Nanobody mutations against a HAD hydrolase

The binder covers a patch of helix, strand and loop where hydrophobic side chains lie beside polar and charged ones. The target is a HAD hydrolase (family IA, variant 3) from Pseudoramibacter alactolyticus, possibly a single domain of it, and the binder is a 125-residue nanobody. All structures and binding effects here are computed estimates that experiments would have to confirm.

Target sequence: MCTKRRFGRIFSPYYEALGHLPLKPGAAEILSFLKQRNVKIALATSTRAALAQRELADAGIDGYFDIVVGGDMIARSKPAPDIFLSAAKAVQLPPSGCYIIEDSYNGIRAAASANARPIMVPDQVAPDGEMENLAEQILPNLFETRAYLEKQI

Starting nanobody: QVQLVETGGGLVQAGGSLRLSCAASGRTSIFLTMAWFRQAPGTEREFVALISYDGDTKYADSVKGRFVISRDNDKNMAYLQMNSLKSEDTAIYYCGAVKIPWSESLLRAENWVYWGQGTQVTVSS

Residues are numbered sequentially along each chain, without an antibody numbering scheme. Every mutation is in the binder and is made on the incumbent, the best design so far.

Trial 1. Problem: In CDR3, I100 rests against target A49, A50 and M73, and Y114 hydrogen-bonds to target D62. What does I100→D/Y114→E do? Solution: The pair is strongly disfavored by the calculation, and no reliable pose emerges. One carboxylate would face nonpolar side chains and the other an aspartate, so either could be responsible.

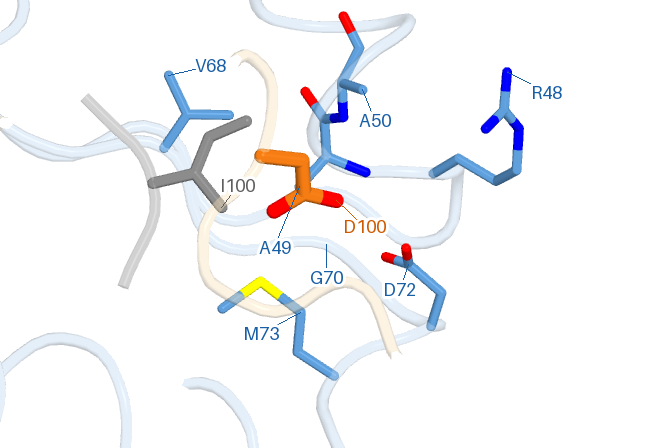
I100→D near target A49, A50 and M73, with the variant overlaid on the earlier pose (old side chain gray, new orange, target blue). Throughout, dashed lines are the polar contacts of just the one model drawn; a bond that most other predictions lack is treated as absent in the text.

Trial 2. Problem: I100 contacts the same nonpolar patch, while neighboring W102 only grazes target M73. How does I100→L/W102→Y fare? Solution: The calculation strongly disfavors it and cannot place the binder with confidence. Both mutations are chemically conservative, which suggests that this loop is sensitive to shape.

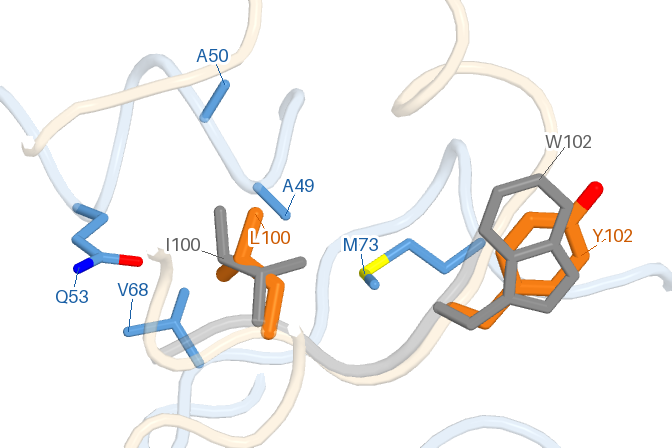
I100→L/W102→Y with target A49, A50, V68 and M73.

Trial 3. Problem: S52 in CDR2 has no lasting contact with the target. Does S52→G matter? Solution: The calculation is essentially indifferent, and the incumbent stays. Glycine makes no lasting contact either, so the hydroxyl appears dispensable.

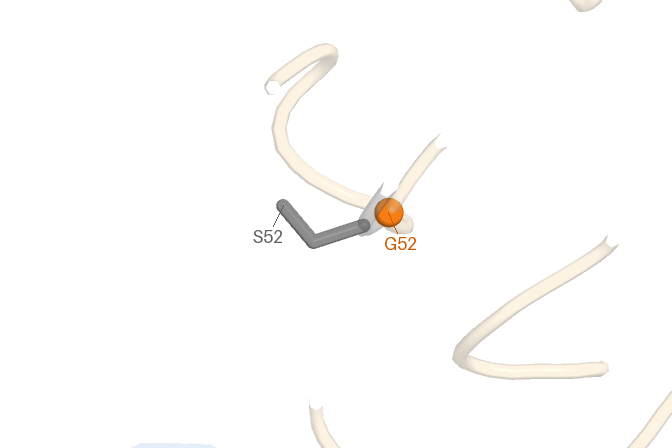
S52→G, with no target residue near enough to draw.

Trial 4. Problem: K99 in CDR3 hydrogen-bonds to target Q53 and the backbones of D62, F65 and V68, and touches D66. P101 lies against target I67, V69, M73 and A90. What follows from K99→Y/P101→I? Solution: This variant is heavily disfavored, with no dependable pose. Tyrosine lacks lysine's charged, hydrogen-donating tip, and isoleucine lacks proline's backbone constraint; either loss might unsettle the loop.

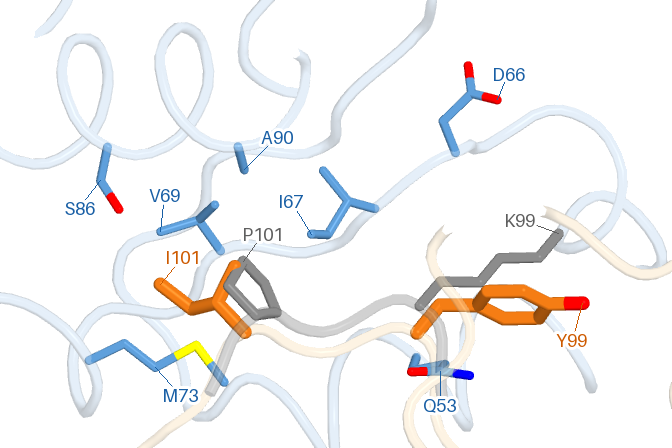
K99→Y/P101→I with target Q53, D66, I67, V69, M73 and A90.

Trial 5. Problem: In CDR3, V98 brushes target Q53 and S103 contacts target M73. What is the effect of V98→T/S103→F? Solution: The calculation strongly favors the pair, which becomes the incumbent. T98 hydrogen-bonds to Q53, and F103 spreads across target A49, D72 and M73, although binder N111 loses a hydrogen bond to target R48. A polar partner for the glutamine and a ring covering more surface may both contribute.

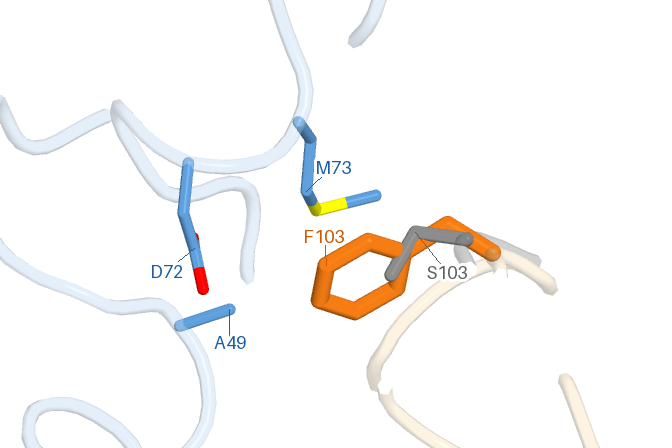
S103→F with target A49, D72 and M73.

Trial 6. Problem: N111 in CDR3 sits against target A50. How does N111→L compare? Solution: It is sharply disfavored. Leucine still touches A50, but binder I100 trades target V68 for A50, and binder F103 loses target A49. Asparagine may help maintain the loop's shape, though these small shifts do not fully explain the drop.

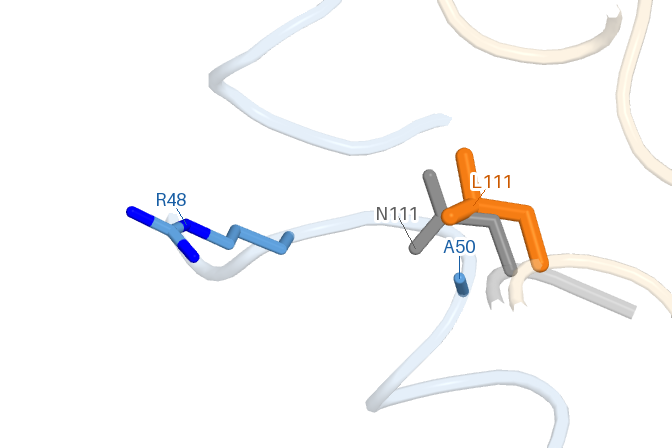
N111→L with target R48 and A50.

Trial 7. Problem: I100 now touches target A49, Q53, V68 and M73, while Y114 touches target Q53 and hydrogen-bonds to D62. What happens with I100→L/Y114→P? Solution: The result is strongly disfavored, and the pose is uncertain. Proline removes the hydroxyl and restricts the backbone. I100→L also appears in trial 2, but never alone, so its share is unknown.

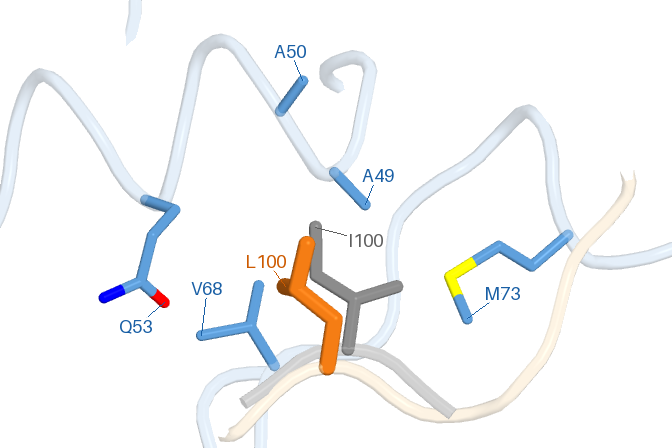
I100→L with target A49, A50, Q53, V68 and M73.

Trial 8. Problem: I30 in CDR1 skims target K40 and D66, and V113 in CDR3 leans on target Q53 and R54. How does I30→S/V113→L fare? Solution: Favored by the calculation, it becomes the incumbent. S30 has no persistent contact, and L113 keeps valine's partners. Leucine may fit those long side chains better, or serine may suit an exposed position; the contacts do not decide.

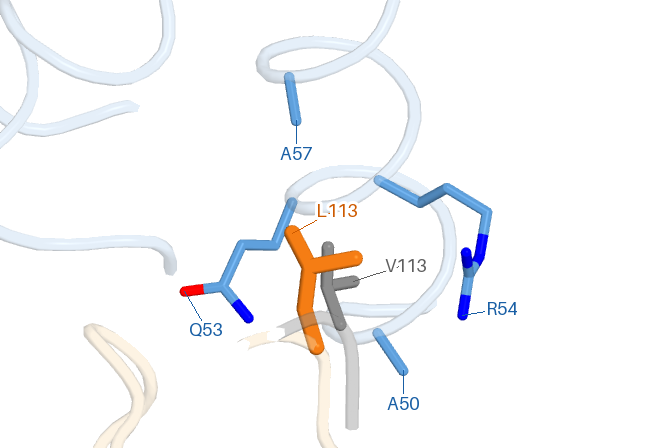
V113→L with target A50, Q53, R54 and A57.

Trial 9. Problem: T98 hydrogen-bonds to target Q53, and F103 covers target A49, D72 and M73. What does T98→D/F103→Y bring? Solution: The calculation disfavors it by a wide margin. D98 keeps the bond to Q53, while Y103 adds one to D72 but loses A49. Partly burying a charge or a hydroxyl may cost more than the new bond returns.

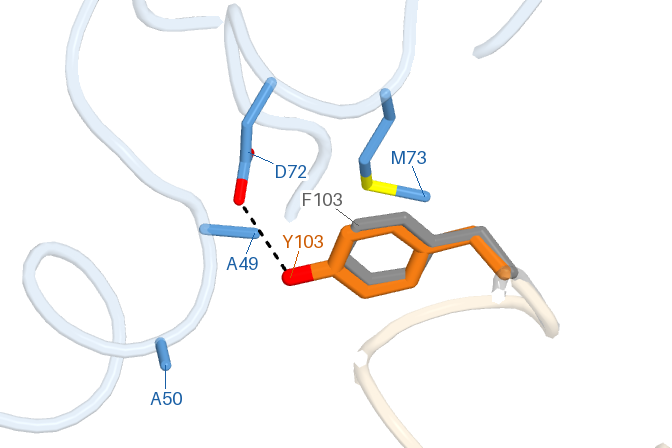
F103→Y with target A49, A50, D72 and M73.

Trial 10. Problem: W112 in CDR3 makes only glancing contact with target R54. What comes of W112→E? Solution: It is strongly disfavored, and no trustworthy pose remains. Although glutamate could in principle pair with arginine, the tryptophan probably supports CDR3 itself, a role its target contacts would not reveal.

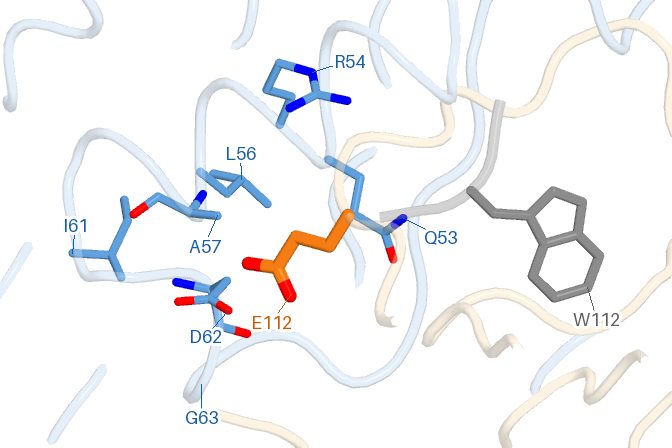
W112→E near target Q53, R54 and A57, with the variant overlaid on the earlier pose.

Trial 11. Problem: S29 in CDR1 lightly touches target D66. Does S29→T change anything? Solution: The calculation favors it, making it the incumbent. T29 has no stable target contact, but binder R27 and T28 gain target Y64 and F65 respectively, and the backbone of binder Q1 hydrogen-bonds to target D62. Binder L32 loses target I67. The branched threonine seems to act indirectly, by repositioning CDR1.

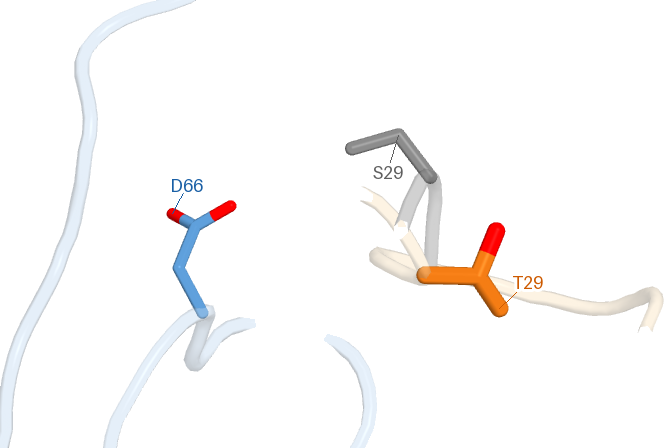
S29→T beside target D66.

Trial 12. Problem: Binder Y53 in CDR2 rests on target Q92, and P101 on target I67, V69, M73 and A90. How does Y53→W/P101→I turn out? Solution: It is heavily disfavored and yields no convincing pose. The recurrence of P101→I from trial 4 casts suspicion on losing the proline, but the bulkier tryptophan could also interfere.

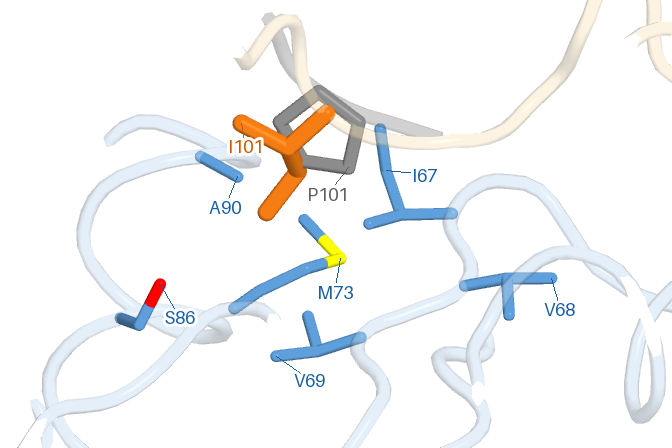
P101→I with target I67, V69, M73 and A90.

Trial 13. Problem: F103 lies across target A49, D72 and M73. What is the outcome of F103→R? Solution: The calculation disfavors it. Arginine forms a salt bridge with D72, hydrogen-bonds to its backbone and keeps M73, but gives up A49. A likely solvent-exposed ion pair seems a poor exchange for the ring's nonpolar coverage.

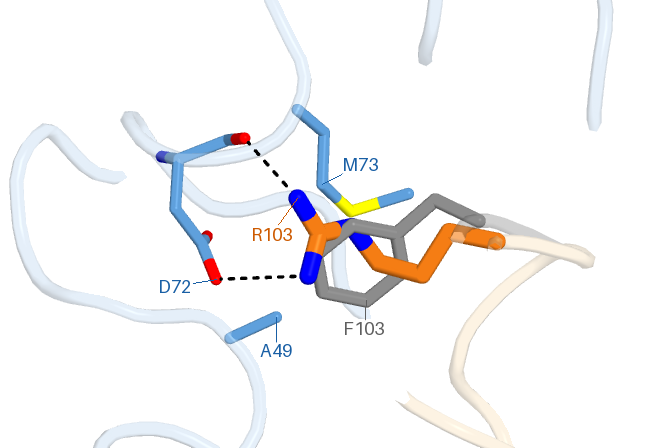
F103→R with target A49, D72 and M73.

Trial 14. Problem: R27 in CDR1 contacts target G63 and Y64, and F103 target A49, D72 and M73. What does R27→S/F103→L do? Solution: This pair is strongly disfavored. S27 falls out of contact, binder Q1 and T28 lose hydrogen bonds, and L103 misses A49. Shorter side chains apparently loosen both sites, and their separate costs are unknown.

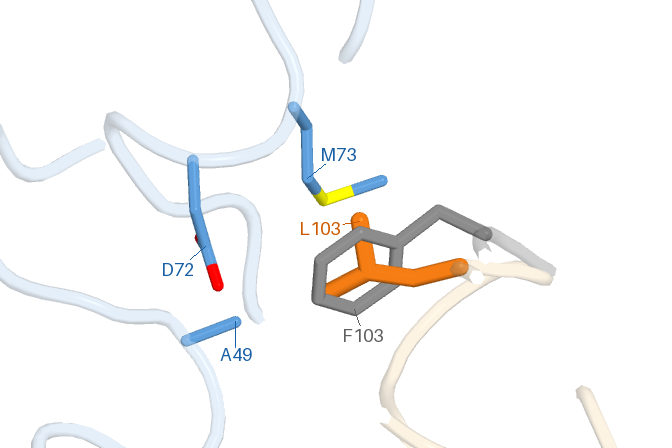
F103→L with target A49, D72 and M73.

Trial 15. Problem: T28 in CDR1 hydrogen-bonds to target K35 and the G63 backbone, and touches F65 and D66. How does T28→I fare? Solution: It is disfavored by the calculation. Isoleucine lies against target D62 and G63 instead, while binder R27 leaves G63 and Y64 for a salt bridge with D62. The threonine hydroxyl probably holds CDR1 in its preferred position.

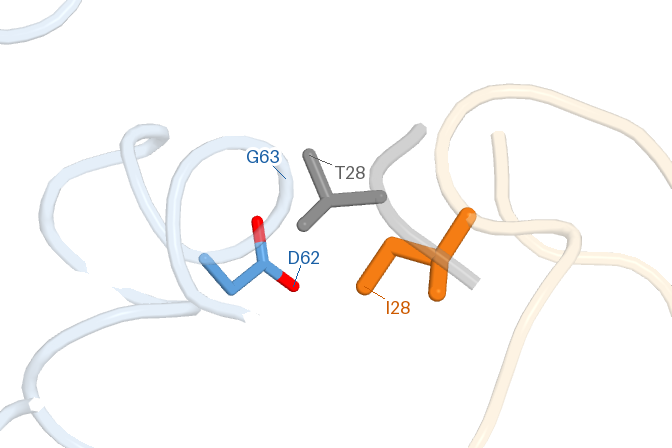
T28→I with target D62 and G63, the old binder overlaid on the new pose.

Trial 16. Problem: T98 hydrogen-bonds to target Q53, and P101 nestles among target I67, V69, M73 and A90. What results from T98→V/P101→L? Solution: The calculation disfavors the combination. Valine touches Q53 without a hydrogen bond, and leucine only grazes I67 and M73. Despite its size, leucine makes less contact than proline, perhaps because the loop shifts; either mutation could explain the decline.

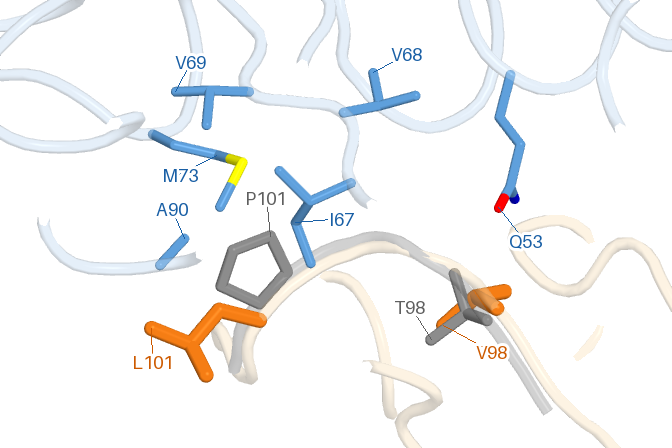
T98→V/P101→L with target Q53, I67, V69, M73 and A90.

Trial 17. Problem: F31 in CDR1 spans target K40, D66, I67, V91 and Q92, and Y114 hydrogen-bonds to target D62. What about F31→S/Y114→R? Solution: It is strongly disfavored. Serine scarcely reaches D66 and I67, arginine forms no lasting contact despite the nearby aspartate, and binder Q1 and R27 lose contacts too. Removing the broad ring and the tyrosine's bond plausibly loosens this side of the interface.

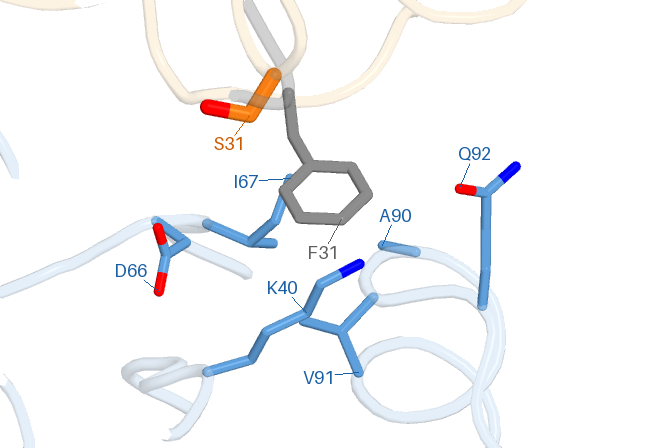
F31→S with target K40, D66, I67, V91 and Q92.

Trial 18. Problem: F103 contacts target A49, D72 and M73, while Y114 bonds to target D62. How does F103→M/Y114→L compare? Solution: The calculation disfavors it, so the incumbent stays. Methionine keeps D72 and M73 but not A49, and leucine has no regular target contact. Hydrophobicity alone seems to replace neither the ring's reach nor the hydroxyl.

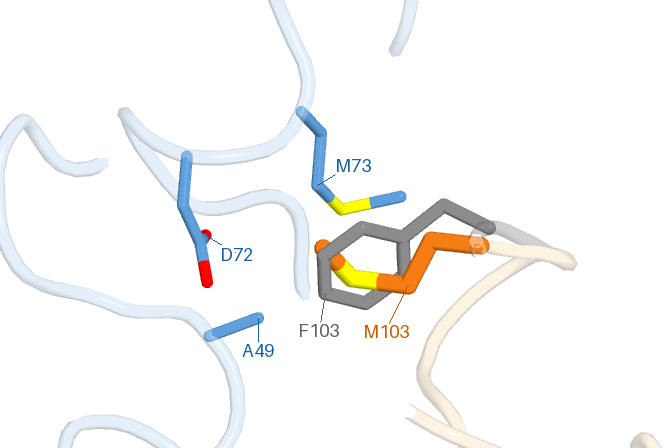
F103→M with target A49, D72 and M73.

The best design overall comes from trial 11 and carries S29→T/I30→S/V98→T/S103→F/V113→L. It is strongly favored over the start, and its interface is predicted with confidence.

Final nanobody: QVQLVETGGGLVQAGGSLRLSCAASGRTTSFLTMAWFRQAPGTEREFVALISYDGDTKYADSVKGRFVISRDNDKNMAYLQMNSLKSEDTAIYYCGATKIPWFESLLRAENWLYWGQGTQVTVSS

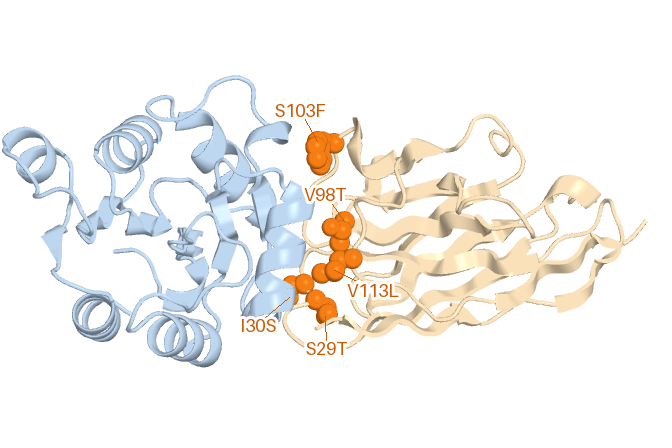
The final complex, with the target pale blue, the binder pale orange and side chains that differ from the start as orange spheres.

The predictions favor a binder whose CDR3 covers the target's nonpolar patch: I100 against A49, A50 and M73, compact P101 against I67, V69, M73 and A90, and F103 reaching A49 as well as D72 and M73. No other residue tried at binder position 103 touches A49. In CDR1, the ring of F31 covers a second area around target I67 and V91, while L113 in CDR3 lies along target Q53 and R54.

Around these contacts, the preferred design places hydrogen-bonding groups: T98 for target Q53, K99 for the backbone at target D62, F65 and V68, Y114 for target D62, and T28 for target K35 and G63. Binder R27 reaches target Y64, and T29, N111 and W112 appear to help shape the loops. Many of these preferences rest on paired mutations and remain tentative.

The calculations argue against putting charge on the nonpolar patch, replacing P101 or W112, making T28 or N111 hydrophobic, and trading the F103 ring for a salt bridge.